Q: How does a small helical binder grip a site that mixes oily side chains, prolines and charged groups? The target is a tyrosine specific protein phosphatases domain-containing protein from Oceanobacillus.

Target: MNDALLLNPARHIDIDGAANIRDLGGYPTKEGNMTKWGKYFRSDSLHALPLESEKYLAREKGVQSIIDLRLSFEGKYKHIDQLSYDYINIPLLDPATFTTKIPKSLVDMYCMMLDSSQKQFKEVFQHFIHAGDNPVLFHCRVGKDRTGVLAAMLLDLAGVSHDLIIKDYALTSKYKPVTEEALRSTPPLMTKKQFRSMLLCEPEYMEQFLRYLYDNYGSTEGFLHKIGFSEKEREQLRTSFIEE

Starting minibinder: PSEKEKRYARQIVLMFLIKVDNGDPGDGTITMEEEKELLMEDLNDFDATEEEKKEIVEIARELLRELFKLAEEDD

Computed backbone of the complex, before any changes:
Amino acid sequence: MNDALLLNPARHIDIDGAANIRDLGGYPTKEGNMTKWGKYFRSDSLHALPLESEKYLAREKGVQSIIDLRLSFEGKYKHIDQLSYDYINIPLLDPATFTTKIPKSLVDMYCMMLDSSQKQFKEVFQHFIHAGDNPVLFHCRVGKDRTGVLAAMLLDLAGVSHDLIIKDYALTSKYKPVTEEALRSTPPLMTKKQFRSMLLCEPEYMEQFLRYLYDNYGSTEGFLHKIGFSEKEREQLRTSFIEE
Amino acid sequence: PSEKEKRYARQIVLMFLIKVDNGDPGDGTITMEEEKELLMEDLNDFDATEEEKKEIVEIARELLRELFKLAEEDD
């Protein structure tokens, strides 16, 4: 059952110049609906995307806007001055926002995004409202952490089970596996084991994030309420992502 | 160390962790000097003197040592 949902042929988009691209549609919700295909896409960085792949996303997938969650040092688009998309850069891990402490683990970093990037989350979800029914792609560098947290929040808002949210998060292992070549670049202050754990997208990382979200904010809807979204706006976000 | 230096050290530690998390295959092992240089480069746009930048890097490296010592102990 879950393998058919996660590995649906329509989910993964295999194009030149980017990886880890997936549609967030086709997941059942707890109220008996489904998430819409073609509404939200997640991806790794598009900074090196060839023009033909850019055209494919715009024309064949209907992508009209891109939310880039990266910081400026993580690279620039090759075609930024000729983009046909509505491009917005909203860095979720802005170092100036994280000035009081450093994250102690990857999971702690996810949880700190909720606590310390609320302005940026507000900007992201305001853009989702502005987009209405128009398709949106969002990404970071790898498409794992910042992107994975945002994807999990959207799926949670739509009412997708946490089991499926965790499994969607873990799909990154299939599309961006950790290689022995990557491990050769282990920084001197880290062991190879510590470095590997930073590169992985283990199910328990997302499980712990979702627990923190619910314990501290009640749900994604509760988080959106706390950062200033009205009941009408939260319902609009949910219904624009749900089929039926 | 000043509060400014501590704050900047935390910022470049976060930038370092993001780079680690972004993980690209390298062609070889990063040396201690190359790691120090990466931290220094992250300070290029910061409002700090060269002497302050050297201190900030040393604070950041100590924070990283403690972070990874604690992570290993928790495992």
């Amino acid at each position: 059952m879950n393998d058919a949902l996660l590995l649906n042929p329509a989910r993964h988009i295999d194009i030149d110049g980017a990886a880890n691209i997936r549609d967030l549609g086709g997941y059942p919700t707890k109220e008996g609906n489904m998430t819409k295909w073609g509404k939200y896409f997640r991806s790794d960085s598009l900074h090196a995307l060839p023009l033909e792949s850019e055209k494919y996303l715009a024309r064949e997938k209907g992508v009209q806007s891109i939310i880039d969650l990266r910081l400026s040092f993580e690279g620039k688009y090759k075609h930024i001055d000729q983009l046909s998309y509505d491009y917005i850069n909203i860095p979720l891990l802005d170092p100036a926002t994280f000035t009081t402490k450093i994250p102690k683990s990857l999971v702690d970093m996810y949880c700190m995004m909720l606590d310390s990037s609320q302005k940026q989350f507000k900007e992201v979800f305001q853009h989702f409202i502005h987009a209405g029914d128009n398709p949106v792609l969002f990404h970071c560098r790898v498409g794992k952490d910042r992107t994975g947290v945002l994807a999990a929040m959207l799926l949670d808002l739509a009412g997708v089970s946490h089991d499926l949210i965790i499994k969607d998060y873990a799909l990154t292992s299939k599309y961006k596996p950790v290689t022995e070549e990557a491990l050769r670049s282990t920084p001197p202050l880290m062991t190879k084991k510590q470095f590997r754990s930073m590169l992985l997208c283990e199910p328990e990382y997302m499980e712990q994030f979702l627990r923190y979200l619910y314990d501290n904010y009640g749900s994604t809807e509760g988080f959106l309420h706390k950062i200033g979204f009205s009941e009408k706006e939260r319902e609009q976000l949910r219904t624009s992502f749900i089929e039926e | 160390p000043s509060e400014k230096e501590k704050r900047y050290a935390r910022q470049i530690v976060l930038m370092f962790l993001i780079k680690v998390d972004n993980g690209d295959p390298g062609d070889g092992t990063i040396t201690m000097e190359e790691e120090k240089e990466l931290l220094m480069e992250d300070l290029n746009d910061f409002d700090a003197t060269e002497e302050e930048k050297k201190e900030i890097v040393e604070i950041a490296r100590e924070l990283l040592r403690e972070l990874f010592k604690l992570a290993e102990e928790d495992d």

A: It has to cover nonpolar surface while accommodating polar groups that lose their water. Every structure and outcome here is a prediction from a modelled interface, not a measurement. Each design is compared with the baseline, the best design so far.

Q: What does I18E do in the binder's first helix?

A: It ranks far worse. I18 rests against target F73 and L93, whereas the glutamate design cannot be placed reliably. Burying a charge on that oily patch is probably costly.

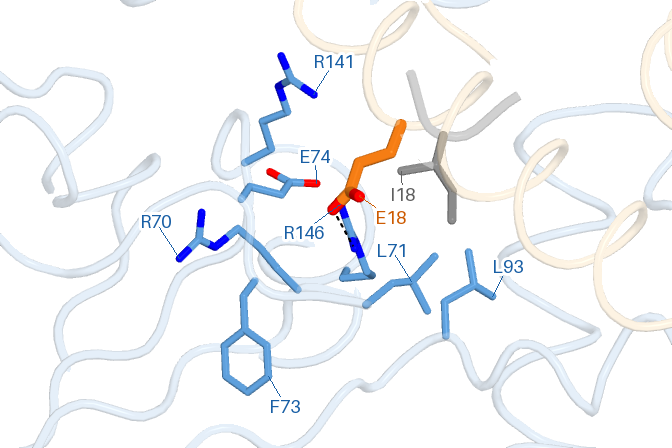
I18E near target F73 and L93, with the old side chain gray, the new one orange and target residues blue. Each close-up shows one of several predicted models, with close polar atoms joined by dashes; only those that persist from model to model count as bonds in the text.

Q: And V20F, on the same helix?

A: Predicted affinity is much lower. Valine nestles among target M190, F195 and M198. The mutant has no dependable bound structure, but a plausible inference is that the ring is too big for this space.

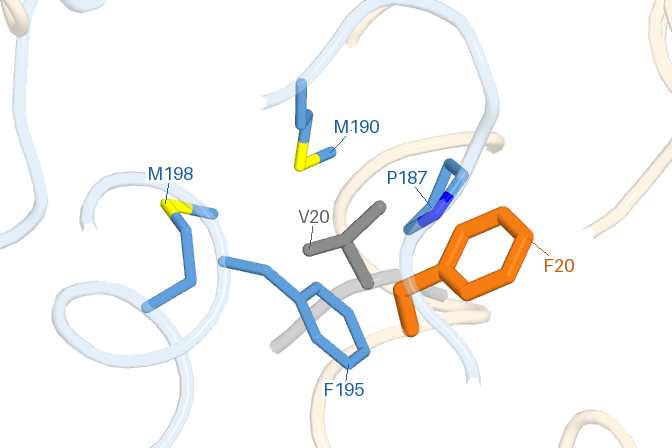
V20F with target P187, M190, F195 and M198.

Q: What about I18Q, which is uncharged?

A: It is expected to hurt badly, and its placement is uncertain too. Charge alone therefore cannot explain position 18. Both polar replacements suggest that target F73 and L93 need a hydrophobic partner.

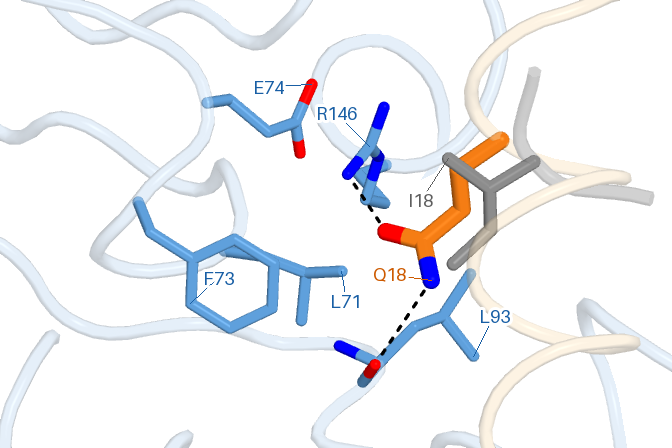
I18Q with target F73, E74 and L93.

Q: How does L63F fare in the third helix?

A: It is predicted to be tolerated, with no clear gain, so leucine stays. Leucine grazes target I102 and phenylalanine meets it more fully, but the added contact seems to matter little.

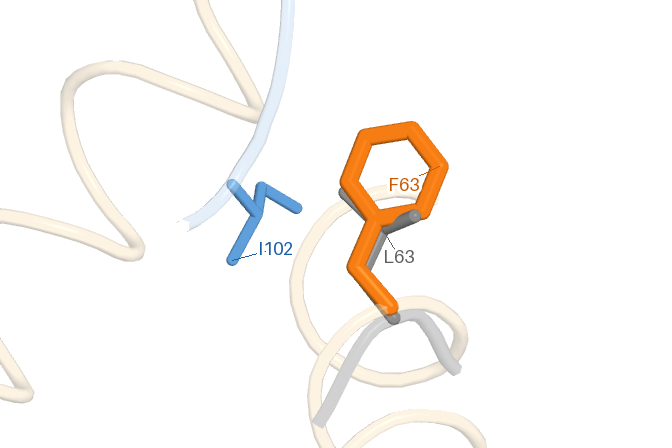
L63F beside target I102.

Q: Back on the first helix, what about Q11N?

A: It is predicted to be very damaging. Q11 lies against target P95, and the mutant finds no trustworthy binding mode. Asparagine keeps the amide but is one carbon shorter, so reach may be what matters.

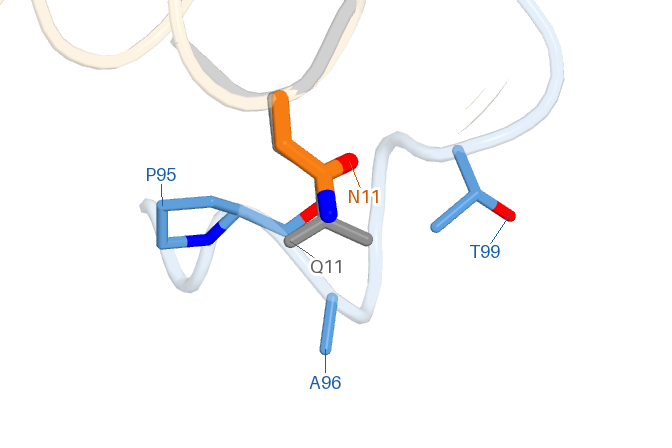
Q11N laid onto the earlier design's pose, near target P95, A96 and T99.

Q: And T31E, in the loop after that helix?

A: It ranks about the same and is not kept. Either residue only brushes target P188, so this position appears peripheral.

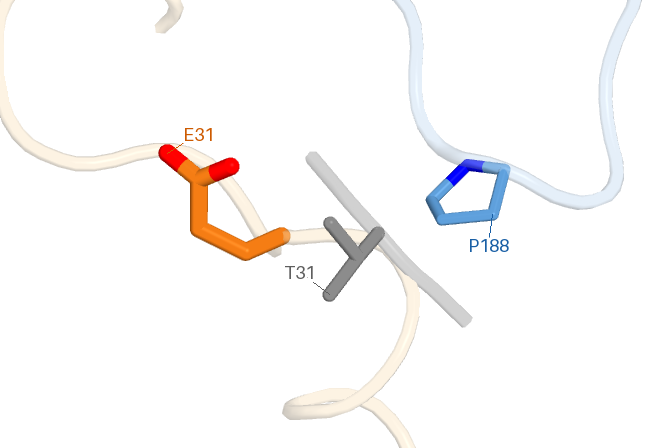
T31E beside target P188.

Q: What happens with D21A in the first helix?

A: The modelled interaction gets much stronger, and this becomes the baseline. D21 forms a salt bridge with target K144 but also sits near the negative target D145. Alanine only skims those two and target L106, M198 and L199. Removing a poorly placed charge probably outweighs losing the bridge. Elsewhere, binder N22 and P25 gain contacts with target V142 and F195, and binder D75 pairs with target K193.

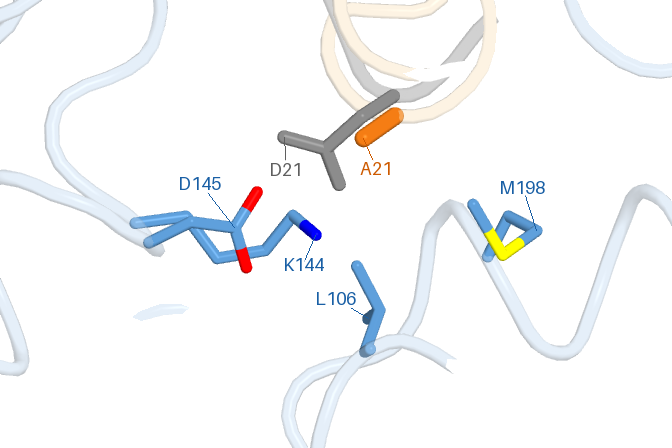
D21A among target L106, K144, D145 and M198.

Q: What does E35F do in the second helix?

A: Predicted affinity is essentially unchanged, so glutamate stays. Both side chains lean on target P188 and L189. Binder L17 gains contact with target M198, while the salt bridge from binder D75 disappears.

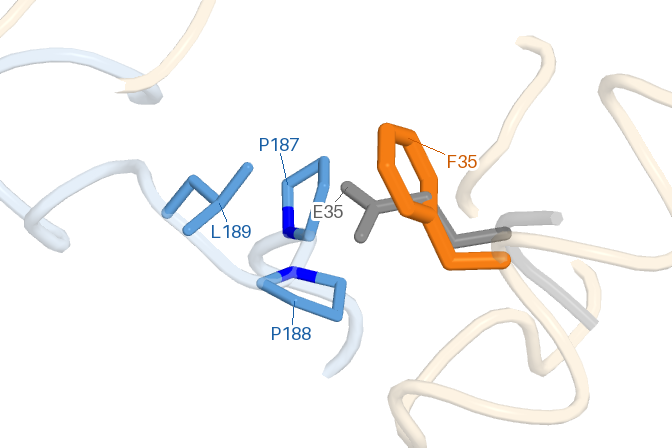
E35F with target P187, P188 and L189.

Q: How about F68K in the third helix?

A: It is expected to help, and joins D21A in the baseline. F68 contacts target M190 and Q194, with a backbone hydrogen bond to the latter. Lysine runs along target L189, M190 and T191 and hydrogen bonds to the backbone of target P188. A flexible chain with a polar tip may suit this loop better than a ring. Binder R61 and L63 also gain contacts, while binder P25 loses some.

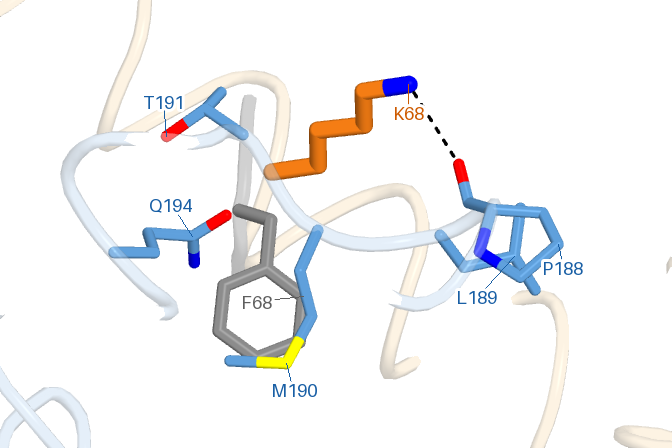
F68K with target P188, L189, M190, T191 and Q194.

Q: R10E reverses a charge on the first helix. What follows?

A: The design ranks about level, and arginine stays. R10 hydrogen bonds to the backbone of target T99 and touches the stretch from there to I102, while glutamate keeps only I102. The contacts do not explain why that loss costs so little.

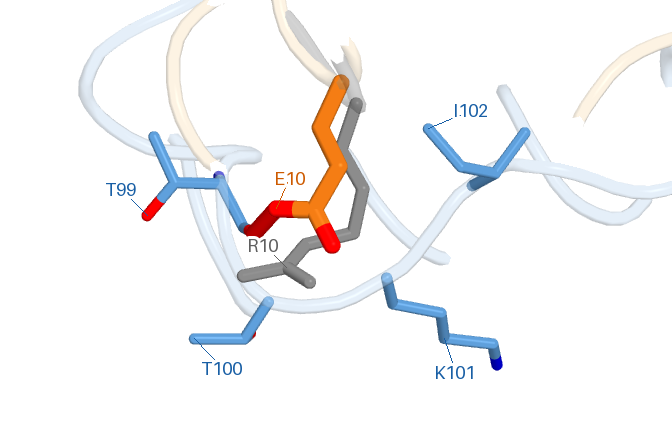
R10E with target T99, T100, K101 and I102.

Q: And R65L in the third helix?

A: It is predicted to be tolerated, without benefit, and is not carried forward. Both residues touch target L189, so arginine's carbon chain may already supply what leucine offers.

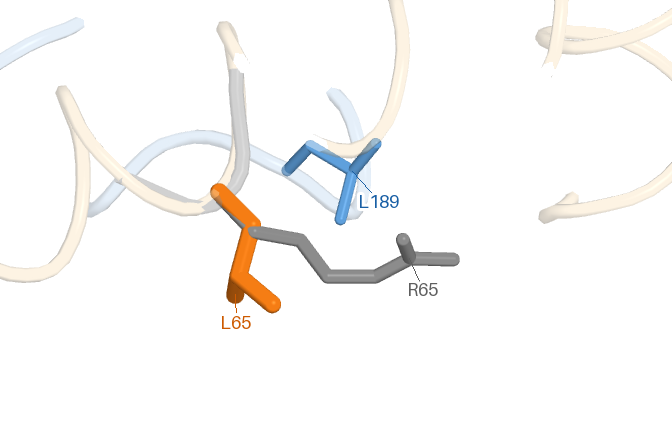
R65L beside target L189.

Q: What does K68Y do?

A: The modelled interaction gets weaker, so lysine stays. Tyrosine keeps target L189 and M190 and makes a backbone hydrogen bond to target Q194, but gives up target T191 and the bond to P188. Binder R61 and R65 also lose target L189, suggesting that the ring shifts how this helix sits.

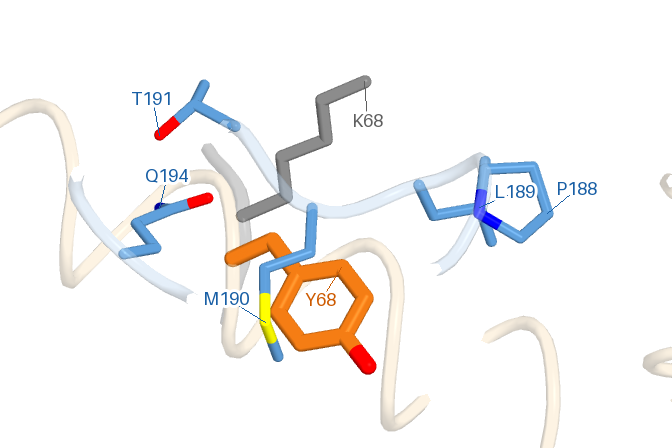
K68Y with target P188, L189, M190, T191 and Q194.

Q: What about A21I?

A: Predicted affinity holds steady, and alanine remains. Isoleucine presses on target D145 and M198, which alanine hardly reaches. This suggests that the earlier gain comes from removing aspartate more than from being small.

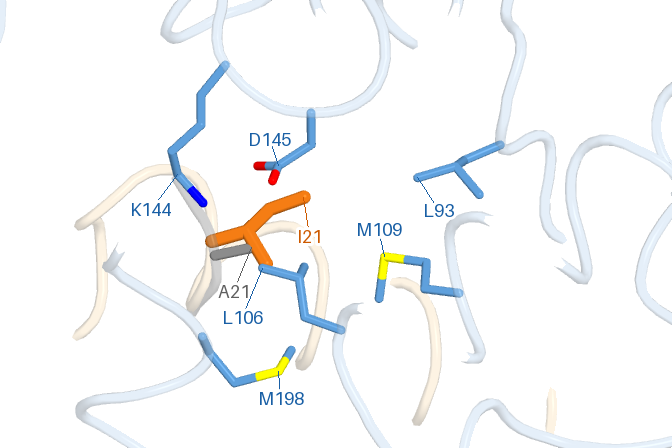
A21I among target L106, K144, D145 and M198.

Q: How does D27I fare in the loop after the first helix?

A: It is predicted to be advantageous and enters the baseline. Aspartate scarcely meets target S185, whereas isoleucine settles against target F195, a likely hydrophobic gain. Backbone hydrogen bonds form from binder A21 to target K144 and from binder G28 to target T186, the latter replacing one to S185. Binder F16 and I30 lose target P187 and P188, so the benefit may reflect a wider rearrangement.

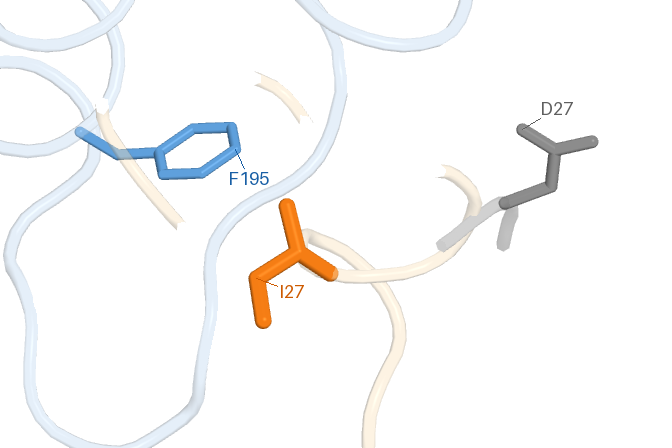
D27I beside target F195, with the old binder laid onto the new pose.

Q: And A71G in the third helix?

A: It ranks about the same, so alanine stays. Alanine contacts target Q194, while glycine only grazes Q194 and T191. Binder E72 and D75 lose contacts as binder I30 and L67 gain others, which may balance out.

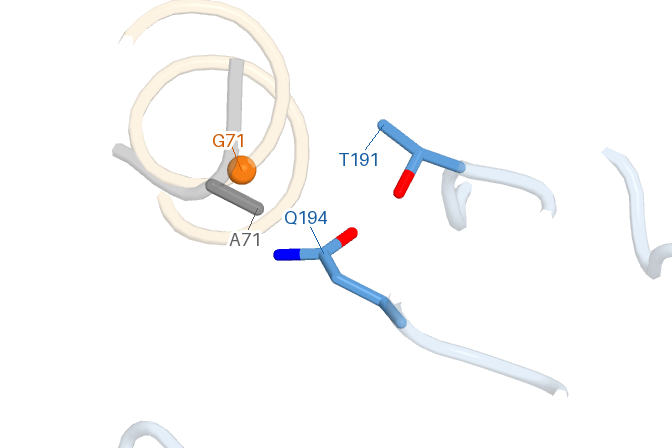
A71G with target T191 and Q194.

Q: What does K68W do?

A: It is expected to hurt and is not kept. In this baseline lysine lies along target L189, M190 and T191, while tryptophan meets M190 and Q194. Binder G28 loses its bond to target T186, and binder M32 and E35 lose target P188. Lysine is favored even without its earlier hydrogen bond, so its slender shape may be the reason.

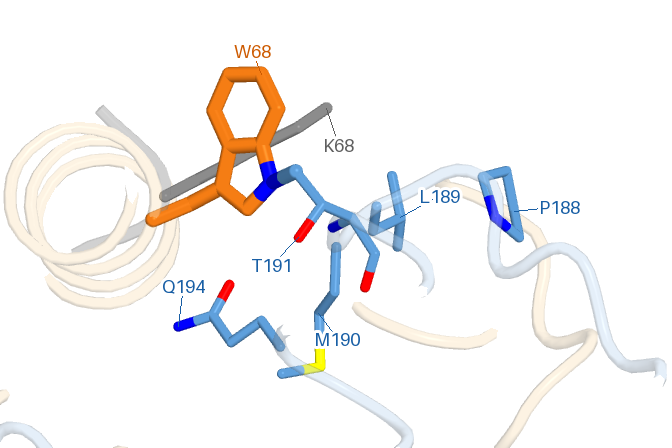
K68W with target P188, L189, M190, T191 and Q194.

Q: Which design ranks best overall?

A: D21A/D27I/F68K, which has a confidently modelled interface and far higher predicted affinity than the start.

Its sequence: PSEKEKRYARQIVLMFLIKVANGDPGIGTITMEEEKELLMEDLNDFDATEEEKKEIVEIARELLRELKKLAEEDD

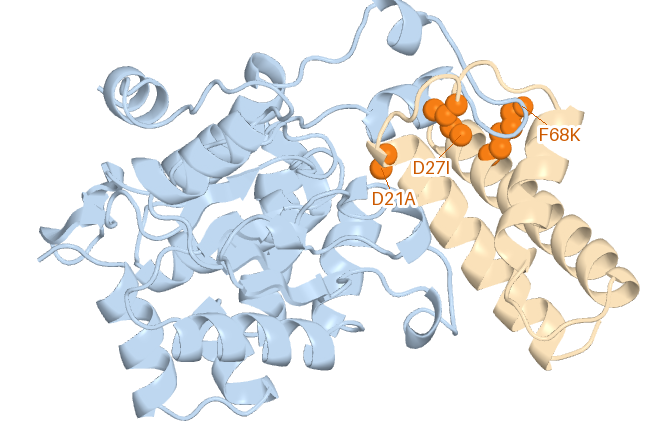
The whole final complex, with the target pale blue, the binder pale orange and the D21A/D27I/F68K side chains as orange spheres.

Q: So what does this target want from a binder?

A: The predictions favor a closely fitted first helix: hydrophobic I18 against target F73 and L93, compact V20 among target M190, F195 and M198, and glutamine's reach at position 11 toward target P95. They also favor an uncharged residue such as alanine or isoleucine at binder position 21, a hydrophobic one at 27 facing target F195, and flexible lysine at 68 along target L189 to T191.

Binder positions 10, 31, 35, 63, 65 and 71 tolerate the replacements tried. The predictions argue against polar residues at 18, a bulky ring at 20, a shorter amide at 11, aspartate at 21 beside target D145, and aromatic side chains at 68.